The binder covered a patch made mostly of loops on a Rieske (2Fe-2S) domain protein from Chloroflexota. A stretch of proline, leucine and valine flanked by arginines ran across this surface, with a pair of histidines beside it and acidic strand residues along one edge.

Target sequence: MGQWYAVAKTKDIRPGEVKHVELQGKEIGIYEVDGEYYAISDICSHEYARLSEGEFYPDEYLVECPLHGSQFDIRTGRPRSLPAVRPVPVYQIRVNGDDLEIYLD

Starting binder sequence: GVLENLIARMRELFRDDPELFRELVDYFRNHGEDYSPEALAEIERLYGKMTGEQRRRFKEILKQWNKELREEAERERRRRQ

Here is the predicted structure of the unmutated complex.
Amino acid sequence: MGQWYAVAKTKDIRPGEVKHVELQGKEIGIYEVDGEYYAISDICSHEYARLSEGEFYPDEYLVECPLHGSQFDIRTGRPRSLPAVRPVPVYQIRVNGDDLEIYLD
Amino acid sequence: GVLENLIARMRELFRDDPELFRELVDYFRNHGEDYSPEALAEIERLYGKMTGEQRRRFKEILKQWNKELREEAERERRRRQ
């Protein structure tokens, strides 16, 4: 059975910033847009690079990989530009009090 | 425009492989901003025909393509206001 894990505080994510967390060996990026939170793998599907270190475009729900500029939709993990051709994993995330929690099976 | 700039850069990179160049031009004309799994599988197949050096340089060409698309979209937004 899966569980919810506290990985950050809501205050740890400033507007326009992306929070990198590690949970059970998974690198995950946490994004905030207008009070809603999104979590996707922080590892680009094309080559190893942390998406959270790239450019974040909150109005478009996009993060850009810093290595080759592949863009991903933070809501679905799907590529929204080349060269990436495969999605990154998406995680359920919720607010519980002051905590951001991620669900893992 | 943005597509013509991409084609020019691909022509230079793939000048010694005219068939791959034609396949890439056809891809971008038919699927250029289509990010469906089907379209992505096709461009992935074309990546497989490239050398490692060609793929590296092609990624830089794609970075420029993405930038020009964003600039074009921004210009259109301003025109509507």
């Amino acid at each position: 059975m899966g569980q919810w894990y506290a990985v950050a505080k809501t205050k740890d994510i400033r507007p326009g910033e992306v929070k990198h967390v590690e949970l059970q060996g998974k690198e995950i990026g946490i994004y905030e847009v207008d009070g809603e939170y999104y979590a996707i793998s922080d590892i680009c599907s094309h080559e190893y690079a942390r998406l959270s270190e790239g450019e974040f475009y909150p109005d478009e729900y996009l993060v850009e990989c810093p290595l080759h500029g592949s863009q991903f939709d933070i809501r679905t993990g799907r590529p929204r530009s080349l060269p990436a051709v495969r999605p990154v994993p998406v995680y359920q995330i919720r607010v519980n009090g002051d905590d951001l929690e991620i669900y893992l099976d | 425009g943005v597509l013509e700039n991409l084609i020019a850069r691909m022509r230079e990179l793939f000048r010694d492989d005219p068939e791959l160049f034609r396949e890439l031009v056809d891809y971008f004309r038919n699927h250029g901003e289509d990010y469906s799994p089907e379209a992505l599988a096709e461009i992935e197949r074309l990546y497989g025909k490239m050398t490692g050096e060609q793929r590296r340089r092609f990624k830089e060409i794609l970075k420029q393509w993405n930038k020009e698309l964003r600039e074009e979209a921004e210009r259109e937004r301003r025109r509507r206001q």

All structures and effects on binding described here came from a computational model's assessment of the interface, and none was measured.

In the starting helical minibinder, F28, I43 and L62 gathered around target L82, while L40 and Y47 covered target P79, P83 and V85. Binder Y35, E44, K59, N66 and R70 made contacts around this center. Each variant was built on, and compared with, the best design so far, called the incumbent.

The first variant, Y35K, came out far behind in the prediction. The lysine, in the loop before binder helix 3, still lay against target R80 and S81 as the tyrosine had, but binder R70 lost its salt bridge to target E60. Replacing a broad ring with a flexible cation beside an arginine may have unsettled the whole pose.

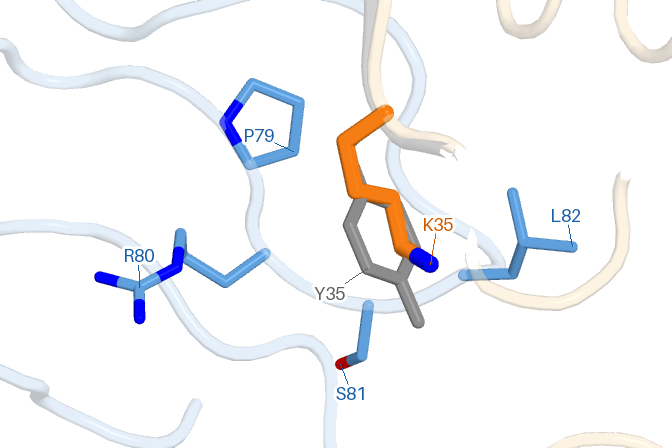
Y35K is shown with the old side chain in gray, the new one in orange, and target P79, R80, S81 and L82 in blue. The close-ups each come from a single predicted structure, whose polar contacts are dashed; only those that persist from model to model count as bonds in the text.

Y27Q together with R70I was predicted to impair binding severely, and the model could not place the variant reliably. Binder Y27 had only grazed target L82, whereas R70 had rested on target Y57 and paired with target E60. Isoleucine cannot form that salt bridge, a plausible cost, though the two mutations were not separated.

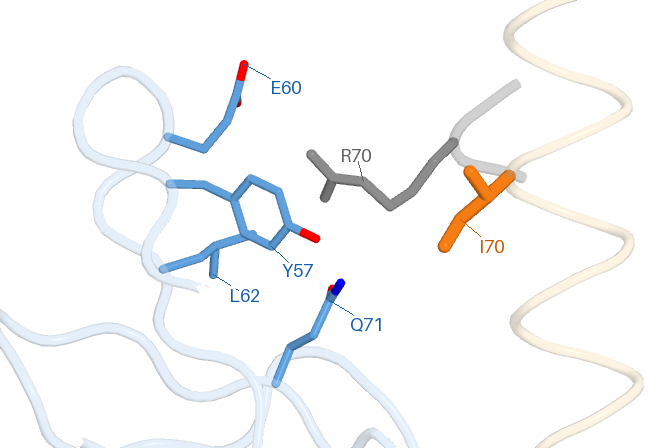
R70I is shown near target Y57, E60, L62 and Q71.

A73K was favored by the calculation and became the incumbent. Neither alanine nor lysine at this helix 4 position held a steady contact with the target, so the contacts did not explain the gain. Attraction to nearby target E60 was one possibility.

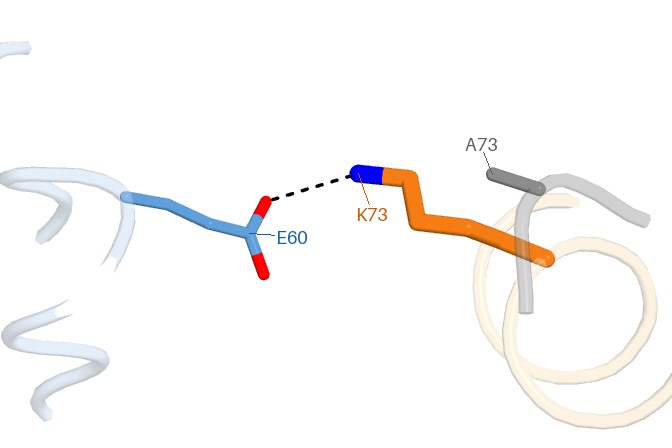
A73K is shown near target E60.

Combining F28K, K59R, E60R and R70K made the binder much less likely to bind, by the model. Position 28 lost its contact with target L82, and position 60 its faint one with target H68. R59 kept the salt bridge to target E47 but not the hydrogen bond to H46, while K70 hydrogen-bonded to target Y57 and switched its salt bridge from E60 to E64. Stripping an aromatic ring from the nonpolar center was a likely part of the cost.

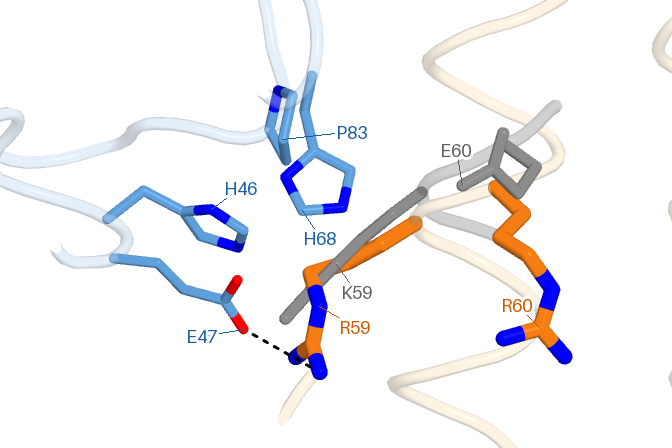
Binder mutations K59R and E60R are shown with target H46, E47, H68 and P83.

The pair E44Q and K63I was expected to reduce affinity sharply. Glutamine still touched target V85 but, being neutral, gave up the salt bridge to R86; I63 met target H68 as the lysine had. Farther along helix 4, N66 lost a hydrogen bond to the backbone of target G69, and R70 let go of target Y57 and E60, suggesting that the damage spread beyond the mutated sites.

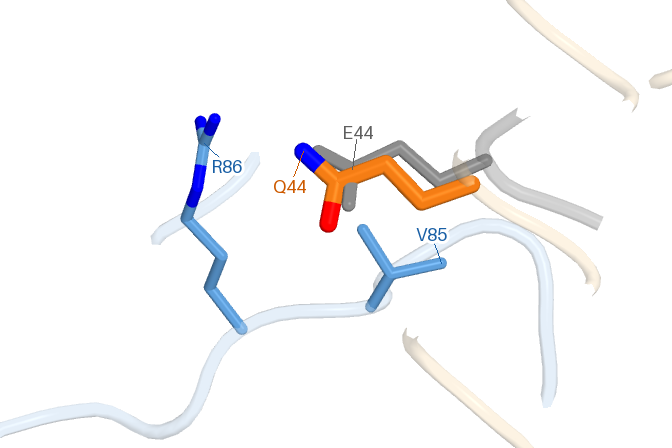
E44Q is shown with target V85 and R86.

A variant carrying E44N, E60R, N66L and K73A was strongly disfavored by the calculation, and its position on the target was uncertain. Asparagine could not replace the charge of binder E44 at target R86, and leucine had no amide with which to reach the backbone of target G69 and L82 as N66 had. The variant also undid the earlier lysine gain, so no single cause could be assigned.

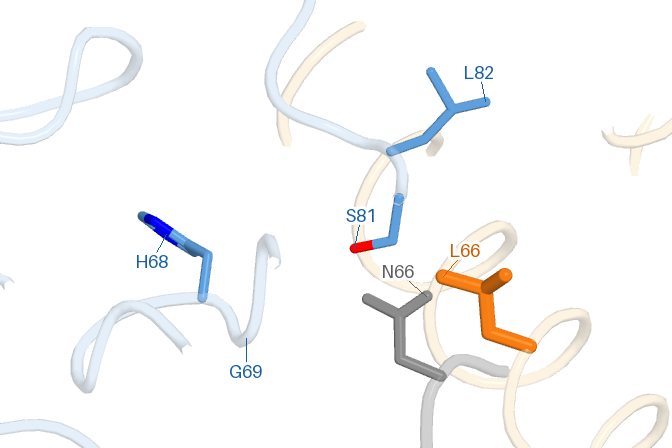
N66L is shown with target H68, G69, S81 and L82.

Y35W, E44R, E60T and N66S together fell far behind in the prediction, with no dependable binding geometry. Arginine at 44 would have faced target R86 with a like charge, and serine at 66 may have been too short for the bonds that asparagine made. Whether tryptophan alone could have fitted against target R80 and S81 remained unknown.

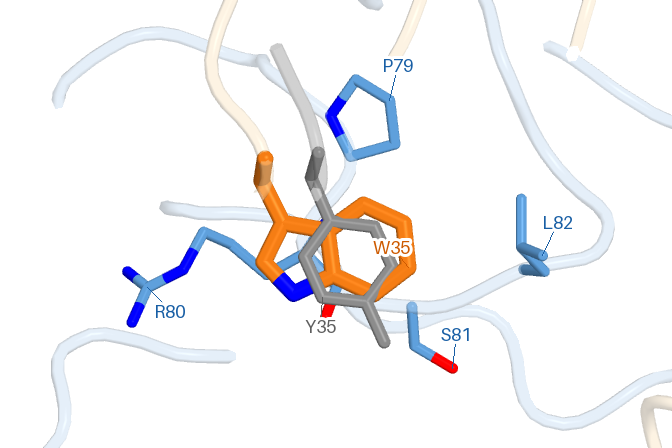
Y35W is shown with target P79, R80, S81 and L82.

P37E with R55F was predicted to improve binding, and both were carried forward. Neither original residue had engaged the target consistently. Now E37, on helix 3, formed a salt bridge with target R78, and F55, on helix 4, leaned against target H46. An acid suits an exposed arginine and an aromatic ring suits a histidine, so either or both could have supplied the gain.

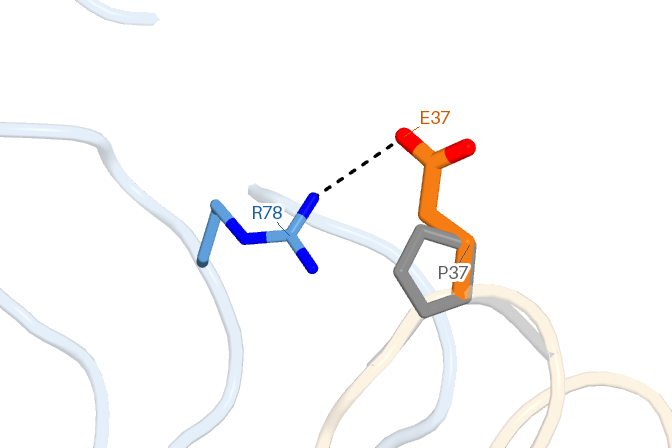
P37E is shown with target R78.

With L40D and K63N, the model rated binding far less likely. D40 gained a salt bridge to target R78 and still touched V85, but lost the leucine's contact with P79. N63 stayed against target H68, while hydrogen bonds from binder E60 to target H68 and from binder N66 to target G69 disappeared. The new ion pair apparently could not repay the lost packing and hydrogen bonds.

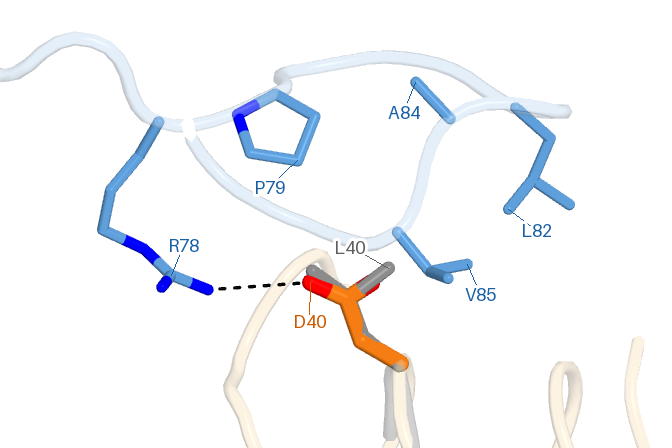
L40D is shown with target R78, P79, L82, A84 and V85.

The set R22E, H31R, E37D and K59E came out ahead in the prediction and became the incumbent. Positions 22 and 31 made no lasting target contact, and D37 preserved the salt bridge to target R78. E59 hydrogen-bonded to both target H46 and H68, where lysine had bonded only to H46, although binder E60 lost its own bond to H68. E59 also exchanged a salt bridge with target E47 for a close like charge. The histidine bonds may have offset that repulsion, but the gain belonged to the set as a whole.

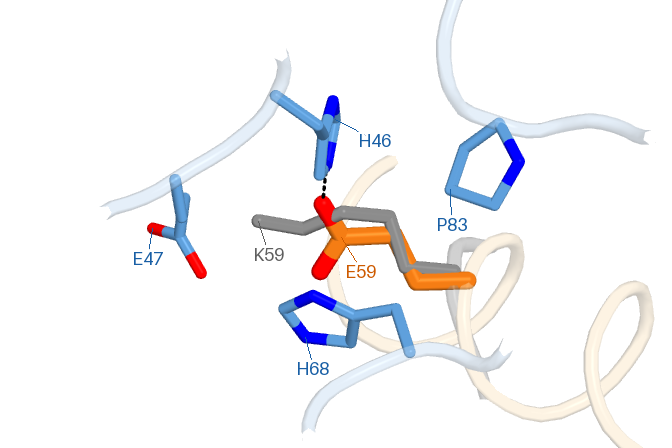
K59E is shown with target H46, E47, H68 and P83.

For L40E with Y47F, a large drop in affinity was expected. E40 reached target R78 but left P79 and V85. F47 still covered target P83 and V85, yet without a hydroxyl it could not hydrogen-bond to the P83 backbone. As with aspartate, an acid at 40 seemed a poor exchange for leucine, though the missing hydroxyl may have mattered as much.

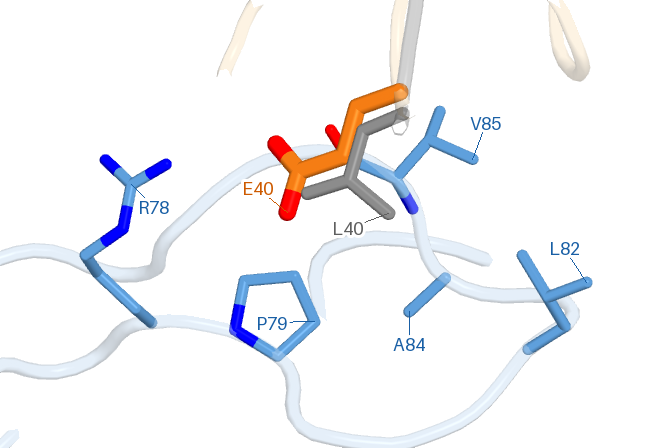
L40E is shown with target R78, P79, L82, A84 and V85.

F21Y, E33K, E59K and W65H together left predicted binding about level, and the incumbent stayed. Only position 59 of these contacted the target steadily. Lysine recovered the salt bridge to target E47 and gave up the hydrogen bonds to H46 and H68, while binder E60 bonded to H68 again and Y35 gained contact with target L82. This suggested that the histidine region could accept either charge at 59.

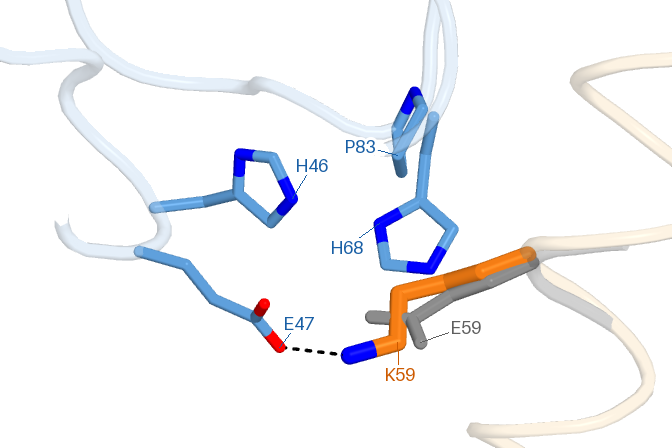
E59K is shown with target H46, E47, H68 and P83.

The calculation heavily disfavored the combination of Y35E, D37Q, I43V and F55Q, and found no convincing placement for it. In the incumbent, Y35 had lain along target R80 and S81, D37 had paired with R78, I43 had touched L82, and F55 had met H46. Removing two rings, a salt bridge and some nonpolar bulk at once probably left too little to hold the binder.

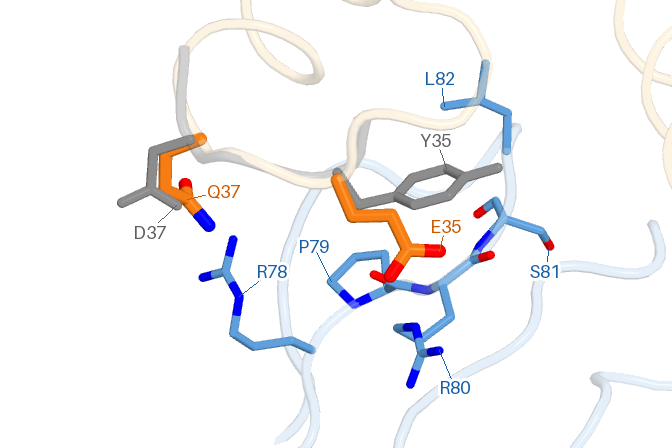
Y35E and D37Q are shown with target R78, P79, R80, S81 and L82, with the variant laid onto the earlier design's pose.

Y35Q, L40M, F55L and R70W were jointly predicted to impair binding greatly. Q35 added hydrogen bonds to target R80 but left S81. M40 lost target P79, L55 no longer held H46, and W70 stayed on Y57 without the salt bridge to target E60. The added polar bonds evidently did not make up for these scattered losses.

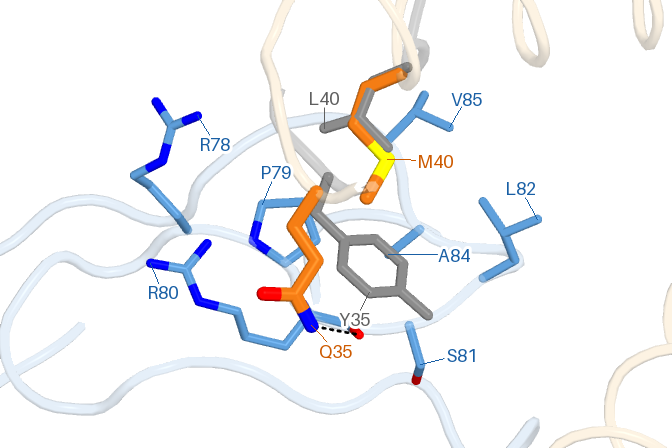
Y35Q and L40M are shown with target R78, P79, R80, S81, L82, A84 and V85.

A variant with Y35E, S36P, L40V and E44W ended well behind in the prediction, by a wide margin and without a trustworthy pose. Binder S36 had only brushed target R78, but proline could have distorted its loop. Valine offered less reach than leucine toward target P79 and V85, and tryptophan could not ion-pair with R86. Any of these, or the loss of the tyrosine, could have contributed.

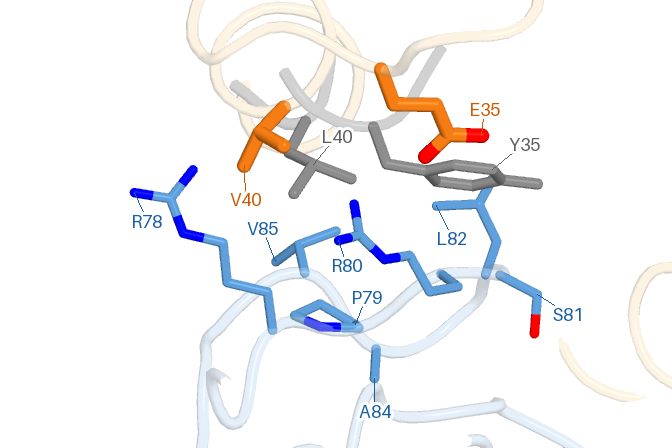
Y35E and L40V are shown with target R78, P79, R80, S81, L82, A84 and V85.

Y35I on its own was expected to reduce affinity. Isoleucine retained the hydrogen bond from its backbone to target R78 and the contact with R80, but it missed S81, and binder L40 drew away from target P79. Hydrophobicity alone therefore seemed insufficient here, and the tyrosine's flat shape and length probably mattered.

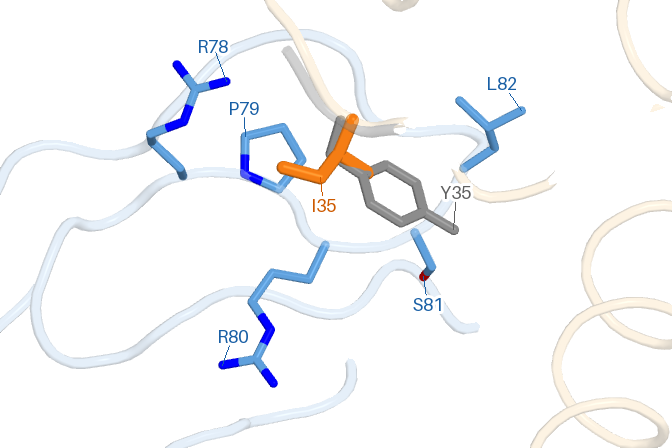
Y35I is shown with target R78, P79, R80, S81 and L82.

Y27W, E44K, F55L and L62E together were much less likely to bind, by the model. W27 made fuller contact with target L82, but K44 lacked the salt bridge to R86 and L55 lost H46. E62 remained against target L82 and P83, putting a charge on a nonpolar surface, where shedding water is costly. Binder Y47 lost its hold on target P83 and V85, and new contacts from binder Y35, N66 and R70 apparently did not compensate.

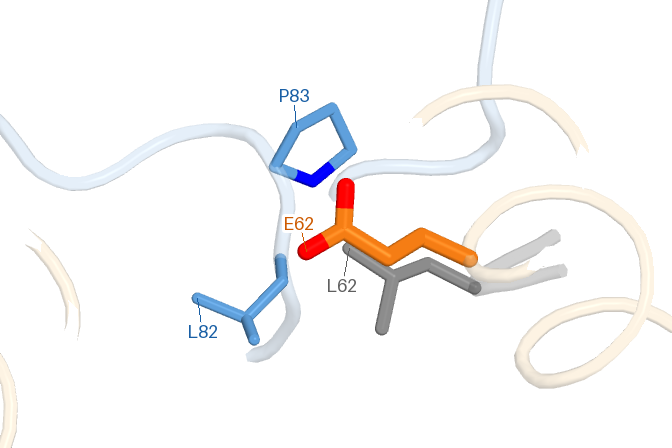
Binder mutation L62E is shown with target L82 and P83.

The single mutation N66Y was disfavored by the calculation. The ring lay against target S81 and L82 and a hydrogen bond to the L82 backbone survived, but the bond to the G69 backbone was lost, as was the packing of binder E59 against target H46. The compact amide of asparagine seemed better suited to bridging the two target loops.

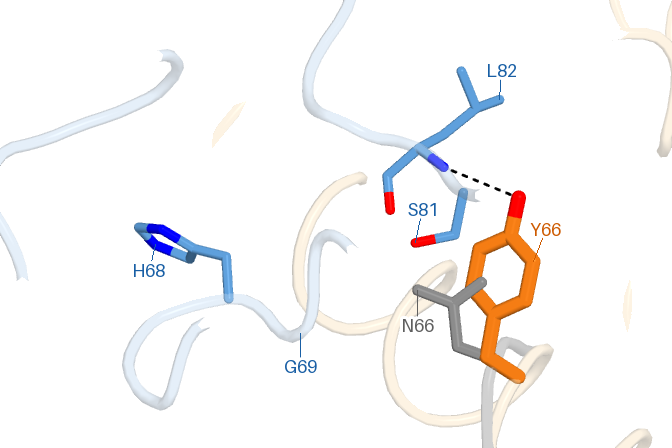
N66Y is shown with target H68, G69, S81 and L82.

The best design overall carried R22E, H31R, P37D, R55F, K59E and A73K. It came out far ahead of the start in the prediction, with a confidently modelled interface in which K73 now formed a salt bridge with target E60.

Final binder sequence: GVLENLIARMRELFRDDPELFEELVDYFRNRGEDYSDEALAEIERLYGKMTGEQFRRFEEILKQWNKELREEKERERRRRQ

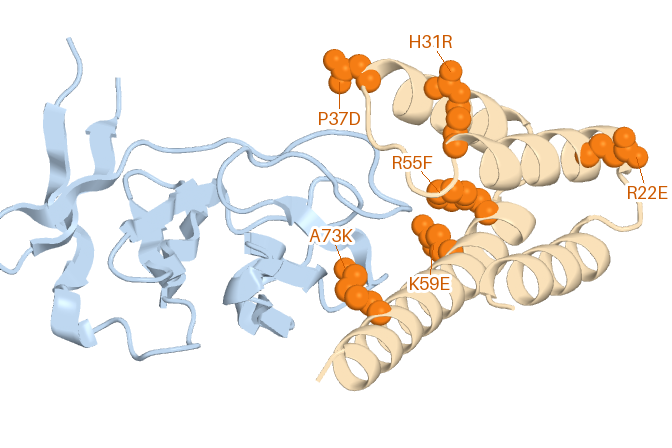
The whole final complex is shown with the target in pale blue, the binder in pale orange, and side chains that differ from the start as orange spheres.

The predictions favored a nonpolar center, with binder F28, I43 and L62 around target L82, L40 across P79 and V85, and Y47 covering P83 and bonding to its backbone. Around it they favored acids at binder 37 and 44 facing target R78 and R86, bases at 70 and 73 facing target E60, and phenylalanine at 55 against target H46. Position 59 appeared to accept glutamate or lysine. Single mutations supported tyrosine at 35, asparagine at 66 and lysine at 73 most directly; the other preferences were inferred from contacts and combined mutations. The calculations argued against charges at binder 28, 40 or 62, against removing the charges at 44 and 70, and against giving up close packing or bonds to the target's backbone for a new contact nearby.